Substitutions in a nanobody against a SUI1 homolog

The target was a homolog of the protein translation factor SUI1, a family involved in start codon selection. Its binding site combined an N-terminal stretch with a group of helices and loops bearing both charged and hydrophobic side chains.

Target sequence: MSDLDIQIPTAFDPFAEANAGDSGAAAGSKDYVHVRIQQRNGRKSLTTVQGLKKEFSYNKILKDLKKEFCCNGTVVQDPELGQVIQLQGDQRKNVSNFLVQAGIVKKEHIKIHGF

Starting nanobody (VHH) sequence: QVQLVESGGGMVQPGGSLRLSCAASGFTIDDYSMSWVRRAPGKGPEWVSTIYRYSGRPSYADSVKGRFTISRDNAKNTLYLQMNSLKPEDTALYYCTAETPSLRYGGVYYVLYWGQGTQVTVSS

The predicted pose of the binder on its target:
């Protein structure tokens, strides 16, 4: 009867993508993903996300972040940091929650910076 | 119309190999985490393997590691499962699935789309 009873077995975590013994968050200190806010004169603040692993598709992550938070954003190339995701506004909590829940970053490997 | 169609199942002797295919229409498989789930006779569903949306990395259940390989061909919009060294306990109906990571469901992830399944029988 319940044709929509499509629960995945408990041994399964299809969204725990960050995981599995790989060693490497990209640069930044100690393999952390860094979530920061930048304030700019006369402009709205930006949230930046730095240190995601190179094998992730930053464009797919950005697409989902913009959709989930209804905000503008872009991926920029930084000479020292590599690719950095920028989101309009203070999205630090939102993006950190998304990255953990989507399995992109383990909770213990993400740092949220104050100002 | 969304559709997932599995194929490539059949009867095979222990130690044999099969390659399952899952052709998707109505959506782009590269936009989802794609999985294989199997259901043996008289048992509930068992997760087999996933290829993840953001990284493209595979993951496998312990019971199939080293024997099964998940892959996808985005140009053909098709997911594959190469199954080697098959055992009688691999006998099951194999389903292809697409899953959402959306926070809109309160952080609960679930399967959006299922195929109808393809039968794999390992015996005799």
């Amino acid at each position: 009867m319940s044709d929509l009873d499509i629960q995945i077995p408990t041994a399964f975590d299809p969204f725990a993508e960050a995981n599995a013994g790989d060693s490497g968050a990209a640069a930044g200190s100690k393999d952390y993903v860094h979530v920061r806010i930048q304030q700019r004169n006369g402009r709205k603040s930006l949230t930046t996300v730095q240190g995601l692993k190179k094998e992730f598709s930053y464009n797919k992550i950005l697409k989902d972040l913009k959709k989930e938070f209804c905000c503008n954003g872009t991926v920029v190339q930084d000479p020292e940091l590599g690719q950095v995701i920028q989101l309009q506004g203070d999205q630090r909590k939102n993006v950190s929650n998304f990255l953990v829940q989507a399995g992109i970053v383990k909770k213990e490997h993400i740092k949220i910076h104050g100002f | 119309q969304v559709q997932l169609v599995e194929s490539g199942g059949g009867m095979v002797q222990p130690g044999g190999s099969l390659r399952l295919s899952c052709a998707a229409s109505g959506f782009t498989i590269d936009d989802y985490s794609m999985s294989w789930v199997r259901r043996a006779p008289g048992k509930g569903p068992e997760w087999v393997s996933t290829i993840y949306r953001y990284s493209g990395r595979p993951s496998y259940a312990d019971s199939v590691k080293g024997r099964f390989t998940i892959s996808r061909d985005n140009a053909k919009n098709t997911l594959y499962l190469q199954m080697n060294s098959l055992k009688p306990e691999d006998t099951a109906l194999y389903y292809c699935t697409a899953e959402t990571p959306s926070l809109r469901y309160g952080g609960v992830y679930y399967v959006l789309y299922w195929g109808q399944g393809t039968q794999v029988t390992v015996s005799s």

Residues are numbered sequentially along each chain, not by an antibody scheme. All structures and outcomes were computed predictions, not measurements.

At the start, the binder's CDR2 loop lay against target E17, F56, K60 and D64, and CDR3 met target F98, Q101 and A102. The framework touched target I6, P9 and F12. Each mutant was made from, and compared with, the best design so far, called the parent sequence.

1. For S55T/Y109H, the takeaway was that predicted binding improved. In CDR2, S55 had hydrogen-bonded to target E17 through both side chain and backbone. T55 kept only the backbone bond and rested against target E55 and F56. In CDR3, H109 preserved the tyrosine's hydrogen bond to the backbone of target A102. Threonine's extra methyl group may have suited the surface around target F56, but neither substitution was tested alone. Both were carried forward.

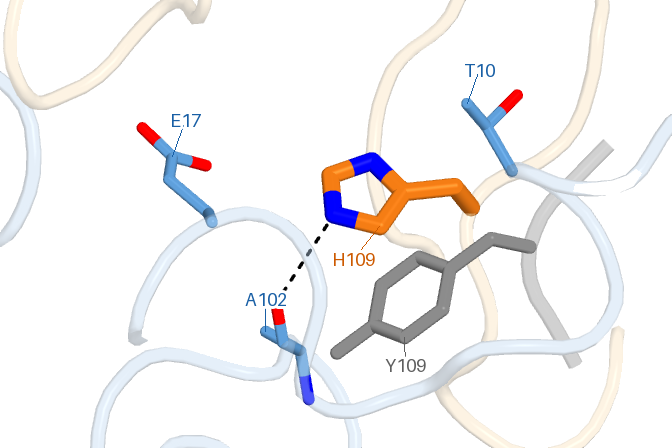
Y109H near target T10, E17 and A102, with the old binder laid onto the new pose, the old side chain gray, the new one orange and target residues blue. These views use one predicted model apiece and draw its polar contacts as dashes; some don't hold up in repeat predictions, and the text doesn't count them.

2. With Y52N/P58I present, the binder's modelled hold on the target stayed about the same. In CDR2, Y52 had leaned on target A16 and E17, whereas the smaller N52 hydrogen-bonded to the backbone of target A102. Binder position 58 made no steady contact either way. The pose shifted, adding contacts with target F12 and F15 but parting binder Y54 from target F56, so gains and losses may have cancelled. The parent sequence was kept.

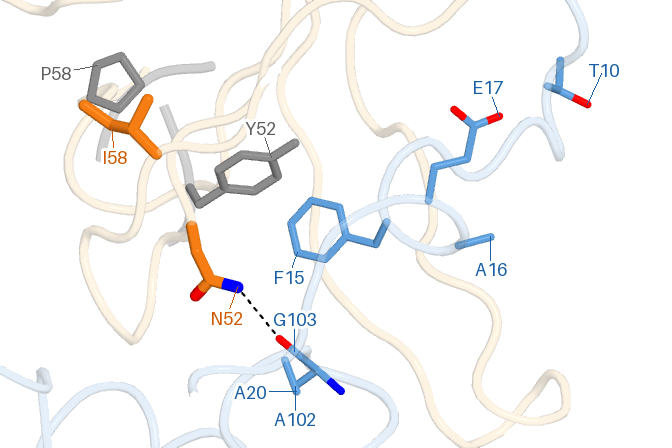
Y52N/P58I, with target residues including F15, A16, E17 and A102.

3. When the binder carried T50V/T55R, its predicted affinity fell sharply. In the parent's CDR2, T50 had no steady partner, while T55 touched target E17, E55 and F56. The mutant could not be placed reliably, leaving no new contacts to interpret. Arginine may have been too bulky at position 55, despite the acidic residues nearby, though T50V could also have contributed. Both were dropped.

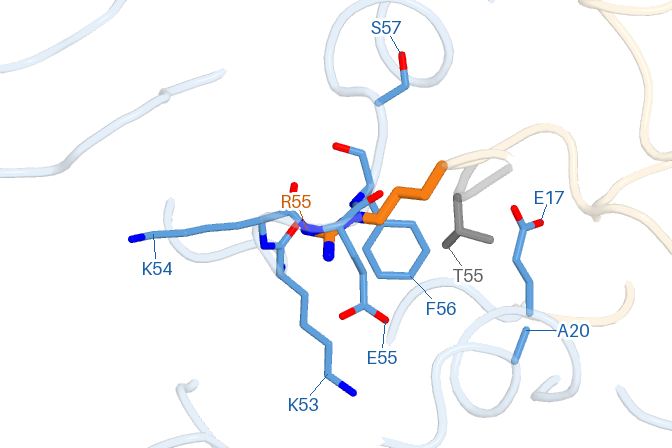
T55R laid onto the earlier design's pose, near target E17, E55 and F56.

4. Following T50Y/T55Q, computed affinity decreased relative to the parent sequence. Binder Y50 gained a contact with target P14. Binder Q55 still lay against target E55 and F56 but lost the backbone hydrogen bond to target E17, and in the shifted pose binder Y54 left target F56. A longer side chain at position 55 may have displaced CDR2, as might the new ring at 50. Neither was retained.

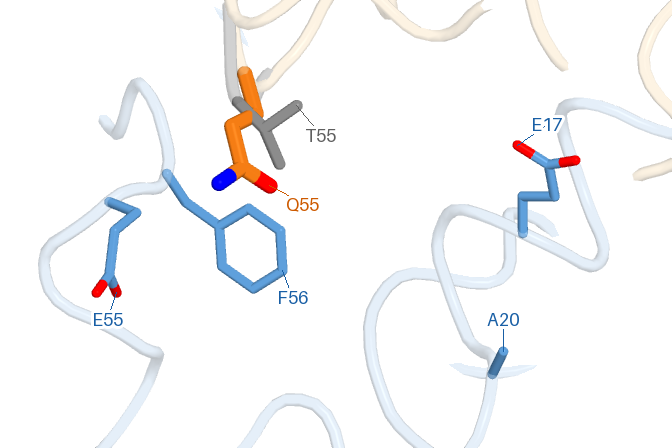
T55Q beside target E17, A20, E55 and F56.

5. The P101F mutant was predicted to bind about as tightly as the parent sequence. In CDR3, proline had touched target F98 and A102, and phenylalanine extended this to Q101 on the same helix. Binder L103 also reached target Q101. An aromatic ring is chemically compatible with this largely hydrophobic patch, but the added contact brought no clear benefit, and the parent sequence stood.

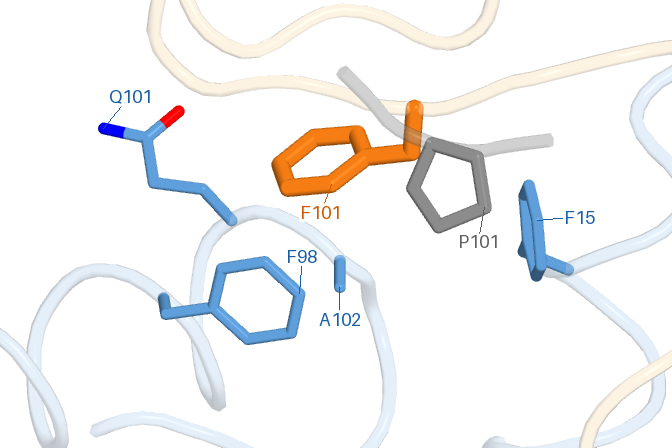
P101F among target F15, F98, Q101 and A102.

6. The takeaway for Y52K/G106T was that predicted binding held steady. Binder position 52 exchanged its contacts with target A16 and E17 for packing and a hydrogen bond at target A18. In CDR3, G106 had only grazed target Q101, and T106 found no steady partner. The binder shifted, gaining contacts with target F12 and F15 while its P101 lost target F98, apparently an even trade. The parent sequence was unchanged.

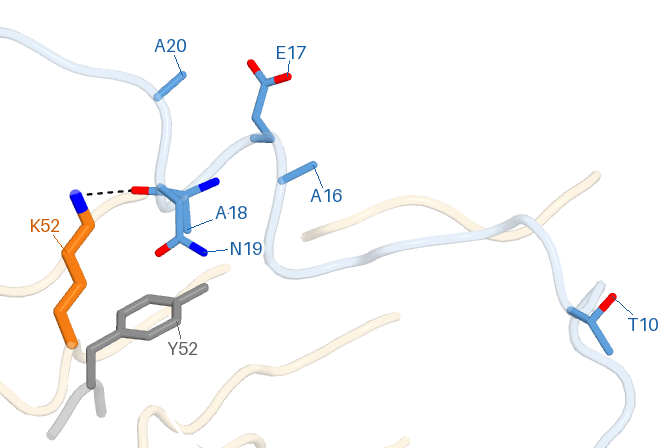
Y52K, with target residues including A16, E17 and A18.

7. With Y54F/G106E in place, the binder's predicted hold loosened greatly. In CDR2, Y54 had nestled among target F56, K60, I61 and I104 and hydrogen-bonded to target D64. Phenylalanine keeps the ring but lacks the hydroxyl for that bond, a plausible cause of the loss. However, no dependable pose emerged, and replacing a flexible CDR3 glycine with a charged residue may also have mattered. Both were discarded.

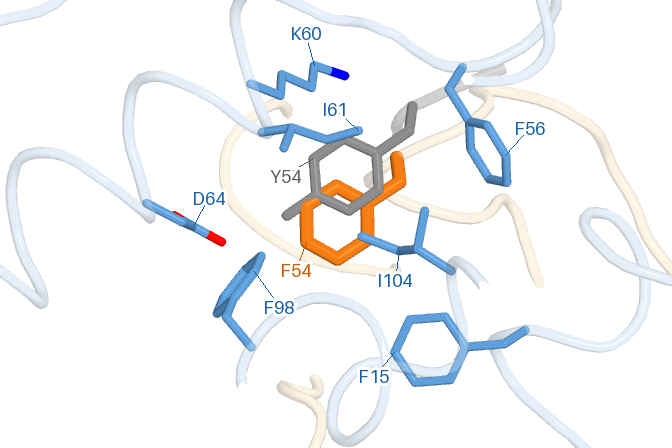
Y54F, with target residues including F56, I61, D64 and I104.

8. When the binder carried P101F/V111P, its expected affinity rose. Binder F101 again covered target F98, Q101 and A102. Further along CDR3, V111 had lacked a steady contact in the parent sequence, whereas P111 met target I8, as did framework V37. Since P101F alone had been neutral in the same parent, the gain seemed to need V111P, either by itself or together with F101. Proline may have stiffened the loop while offering a nonpolar surface to the isoleucine. Both entered the parent sequence.

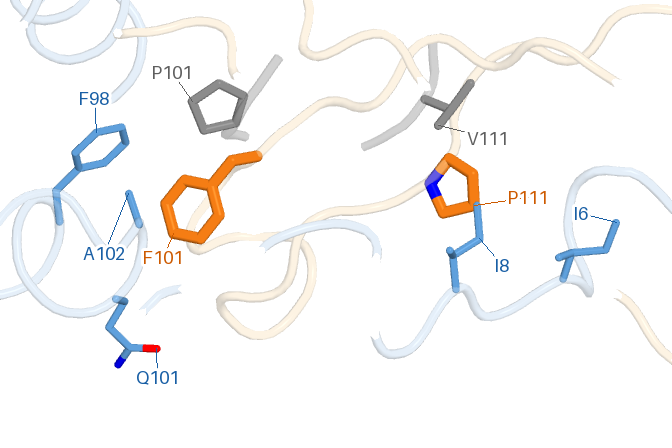
P101F/V111P with target I6, I8, F98, Q101 and A102.

9. After D31E/Y110F, modelled affinity remained near that of the parent sequence. In CDR1, the longer E31 kept the negative charge and the salt bridge to target K63, although neighbouring binder D30 lost its bridge to target K60. In CDR3, Y110 had only brushed target L4, and F110 made no lasting contact. These conservative substitutions appeared tolerated but were not adopted.

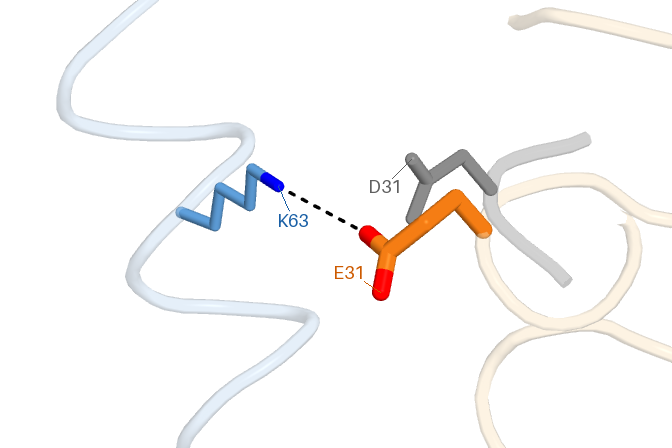
D31E beside target K63.

10. The Y54H/L112F mutant was predicted to bind far less tightly than the parent sequence. Binder L112, in CDR3, had no steady contact to lose, which pointed toward position 54 without proving it responsible. Histidine can form hydrogen bonds, but it is shorter and more polar than tyrosine, and may have failed to reach target D64 while covering target I61 and I104. No reliable pose was available to check this, and the mutant was set aside.

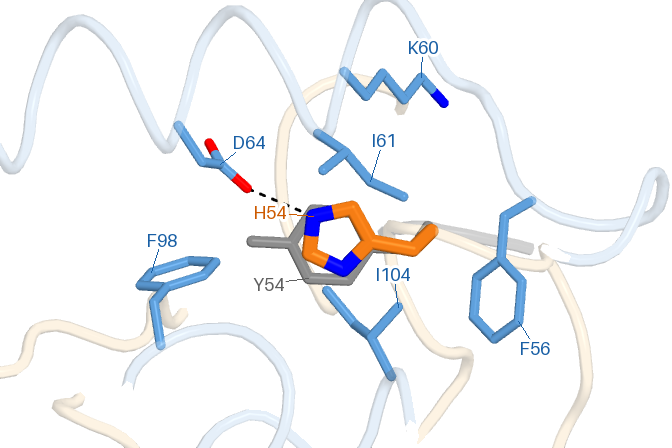
Y54H, with target residues including K60, I61, D64 and I104.

11. For T50V/Y54V, the result was that predicted binding deteriorated severely. Valine offered neither the ring that binder Y54 had set against target F56, K60 and I61 nor the hydroxyl that had reached target D64, so hydrophobic character alone was probably insufficient. The mutant's placement was uncertain, and T50V, at a position with no steady contact, could not be excluded as a cause. The parent sequence was retained.

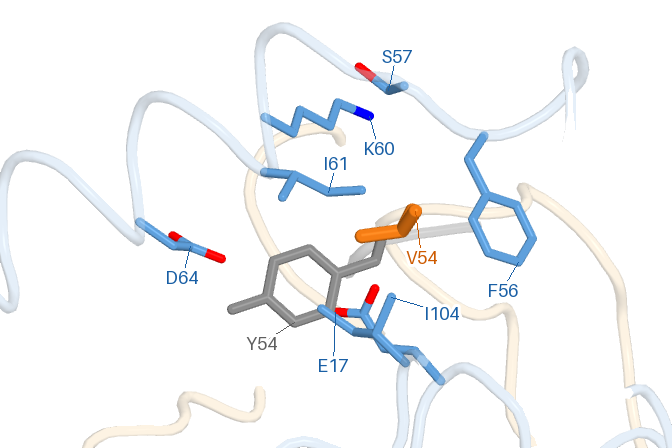
Y54V, with target residues including F56, S57, I61 and D64.

12. Once M34D/Y52N was present, the binder's computed hold on the target tightened. Binder Y52 had rested on target F12 and E17, while N52 touched target F15 and hydrogen-bonded to the backbone of target A102. The pose shifted, bringing binder Y54 against target F98 and A102 and breaking the salt bridge from binder D31 to target K63. In CDR1, neither M34 nor D34 made a steady contact. Y52N had been neutral alongside P58I in an earlier parent, so its value may have depended on context, perhaps an indirect effect of D34. Both were carried forward.

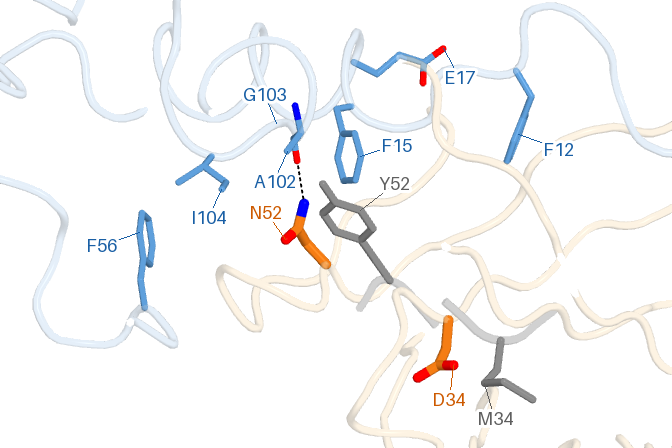
M34D/Y52N, with target residues including F12, F15, E17 and A102.

13. When the binder carried S59N/E99Y, its predicted affinity held steady. In CDR2, S59 had contacted target A18, while N59 only skimmed target N19. In CDR3, position 99 traded a faint contact with target P14 for faint ones with target F12 and F15. Both positions seemed peripheral, and neither substitution was kept.

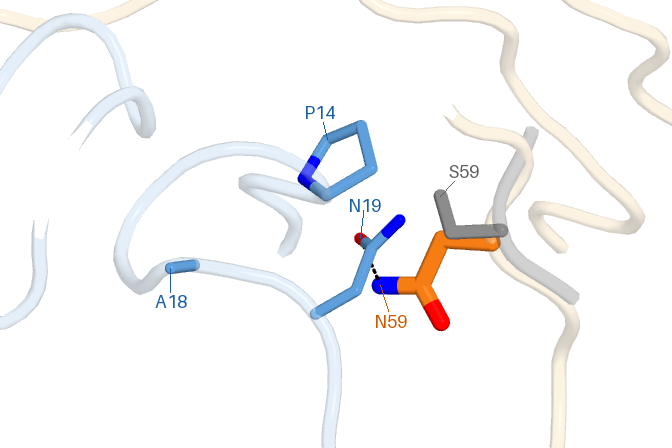
S59N near target P14, A18 and N19.

14. Following T55M/Y110M, expected affinity decreased steeply from that of the parent sequence. Binder T55 had by now settled against target F56 and I104, whereas M55 lay against target E55 and F56. The pose moved, and binder N52 and Y54 both lost target A102. Binder position 110 had no steady contact before or after, suggesting that methionine's length at 55 had disturbed CDR2. Both were dropped.

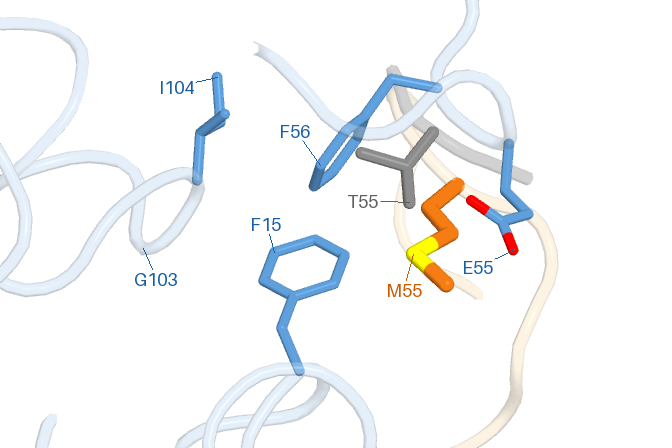
T55M, with target residues including E55, F56 and I104.

15. The T55S/Y110W mutant was modelled as binding much less tightly than the parent sequence. Lacking threonine's methyl group, binder S55 kept target F56 but lost target I104, and binder N52 and Y54 again separated from target A102. Binder W110 made only glancing contact with target T10. Position 55 could apparently be too small as well as too large, although the tryptophan's effect was not isolated. The parent sequence stayed.

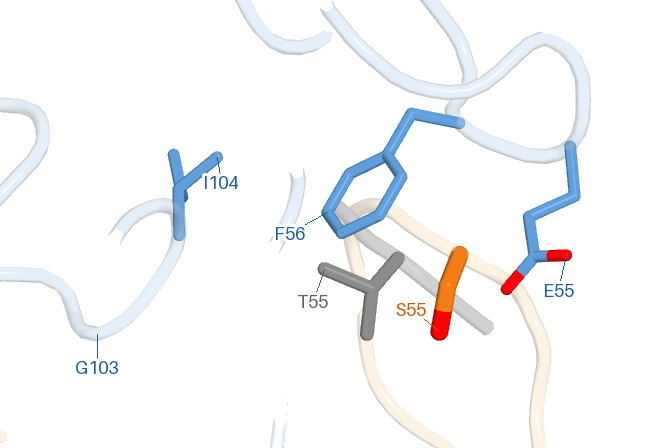
T55S beside target E55, F56, G103 and I104.

16. For R53K, the takeaway was that predicted binding improved. In CDR2, lysine kept both of arginine's interactions, a backbone hydrogen bond to target K60 and a salt bridge to target D64. The pose shifted, with binder W47 losing target P14 and binder N52 and H109 losing target F15. The gain belonged to this single substitution, but the contacts did not explain it. It was kept.

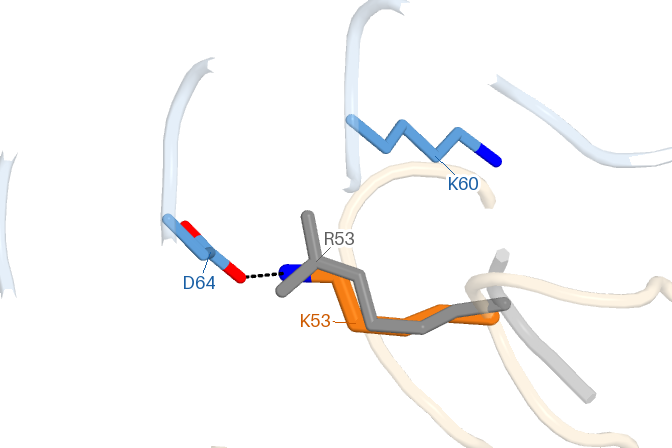
R53K beside target K60 and D64.

The best design overall was mutant 16, which carried M34D/Y52N/R53K/S55T/P101F/Y109H/V111P. It was predicted to bind far better than the starting nanobody, and its interface was modelled with confidence.

Final sequence: QVQLVESGGGMVQPGGSLRLSCAASGFTIDDYSDSWVRRAPGKGPEWVSTINKYTGRPSYADSVKGRFTISRDNAKNTLYLQMNSLKPEDTALYYCTAETFSLRYGGVHYPLYWGQGTQVTVSS

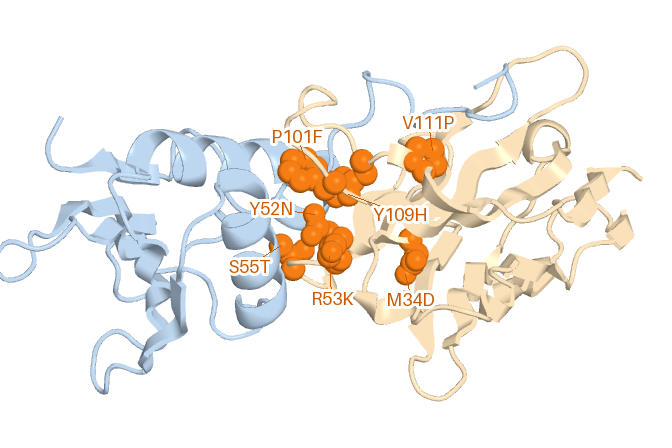
The final complex, with the target pale blue, the binder pale orange and side chains that differ from the start as orange spheres.

Against this target, the predictions favored an interface centred on CDR2. They preferred tyrosine at binder position 54, with its ring among target K60, I61, F98, A102 and I104 and its hydroxyl bonded to target D64. Position 55 was best served by compact, branched threonine against target F56 and I104. At binder position 53, a positive charge paired with target D64, and lysine outperformed arginine. Position 52 was more permissive, with asparagine supplying a hydrogen bond to the backbone of target A102.

Around this core, the favored design paired acidic binder D30 with target K60 and laid hydrophobic binder F101 and L103 on the helix bearing target F98 and Q101. Binder W47, T50, P111 and W114 packed along the target's N-terminal stretch.

The predictions argued against phenylalanine, histidine or valine at binder position 54, and against serine or long side chains at 55, although each was tested alongside a second substitution. Valine at 50 appeared only in mutants that fared much worse. Added contacts alone did not ensure better predicted binding, so the favored approach was to preserve the CDR2 core and judge each surrounding substitution in the context of its parent sequence.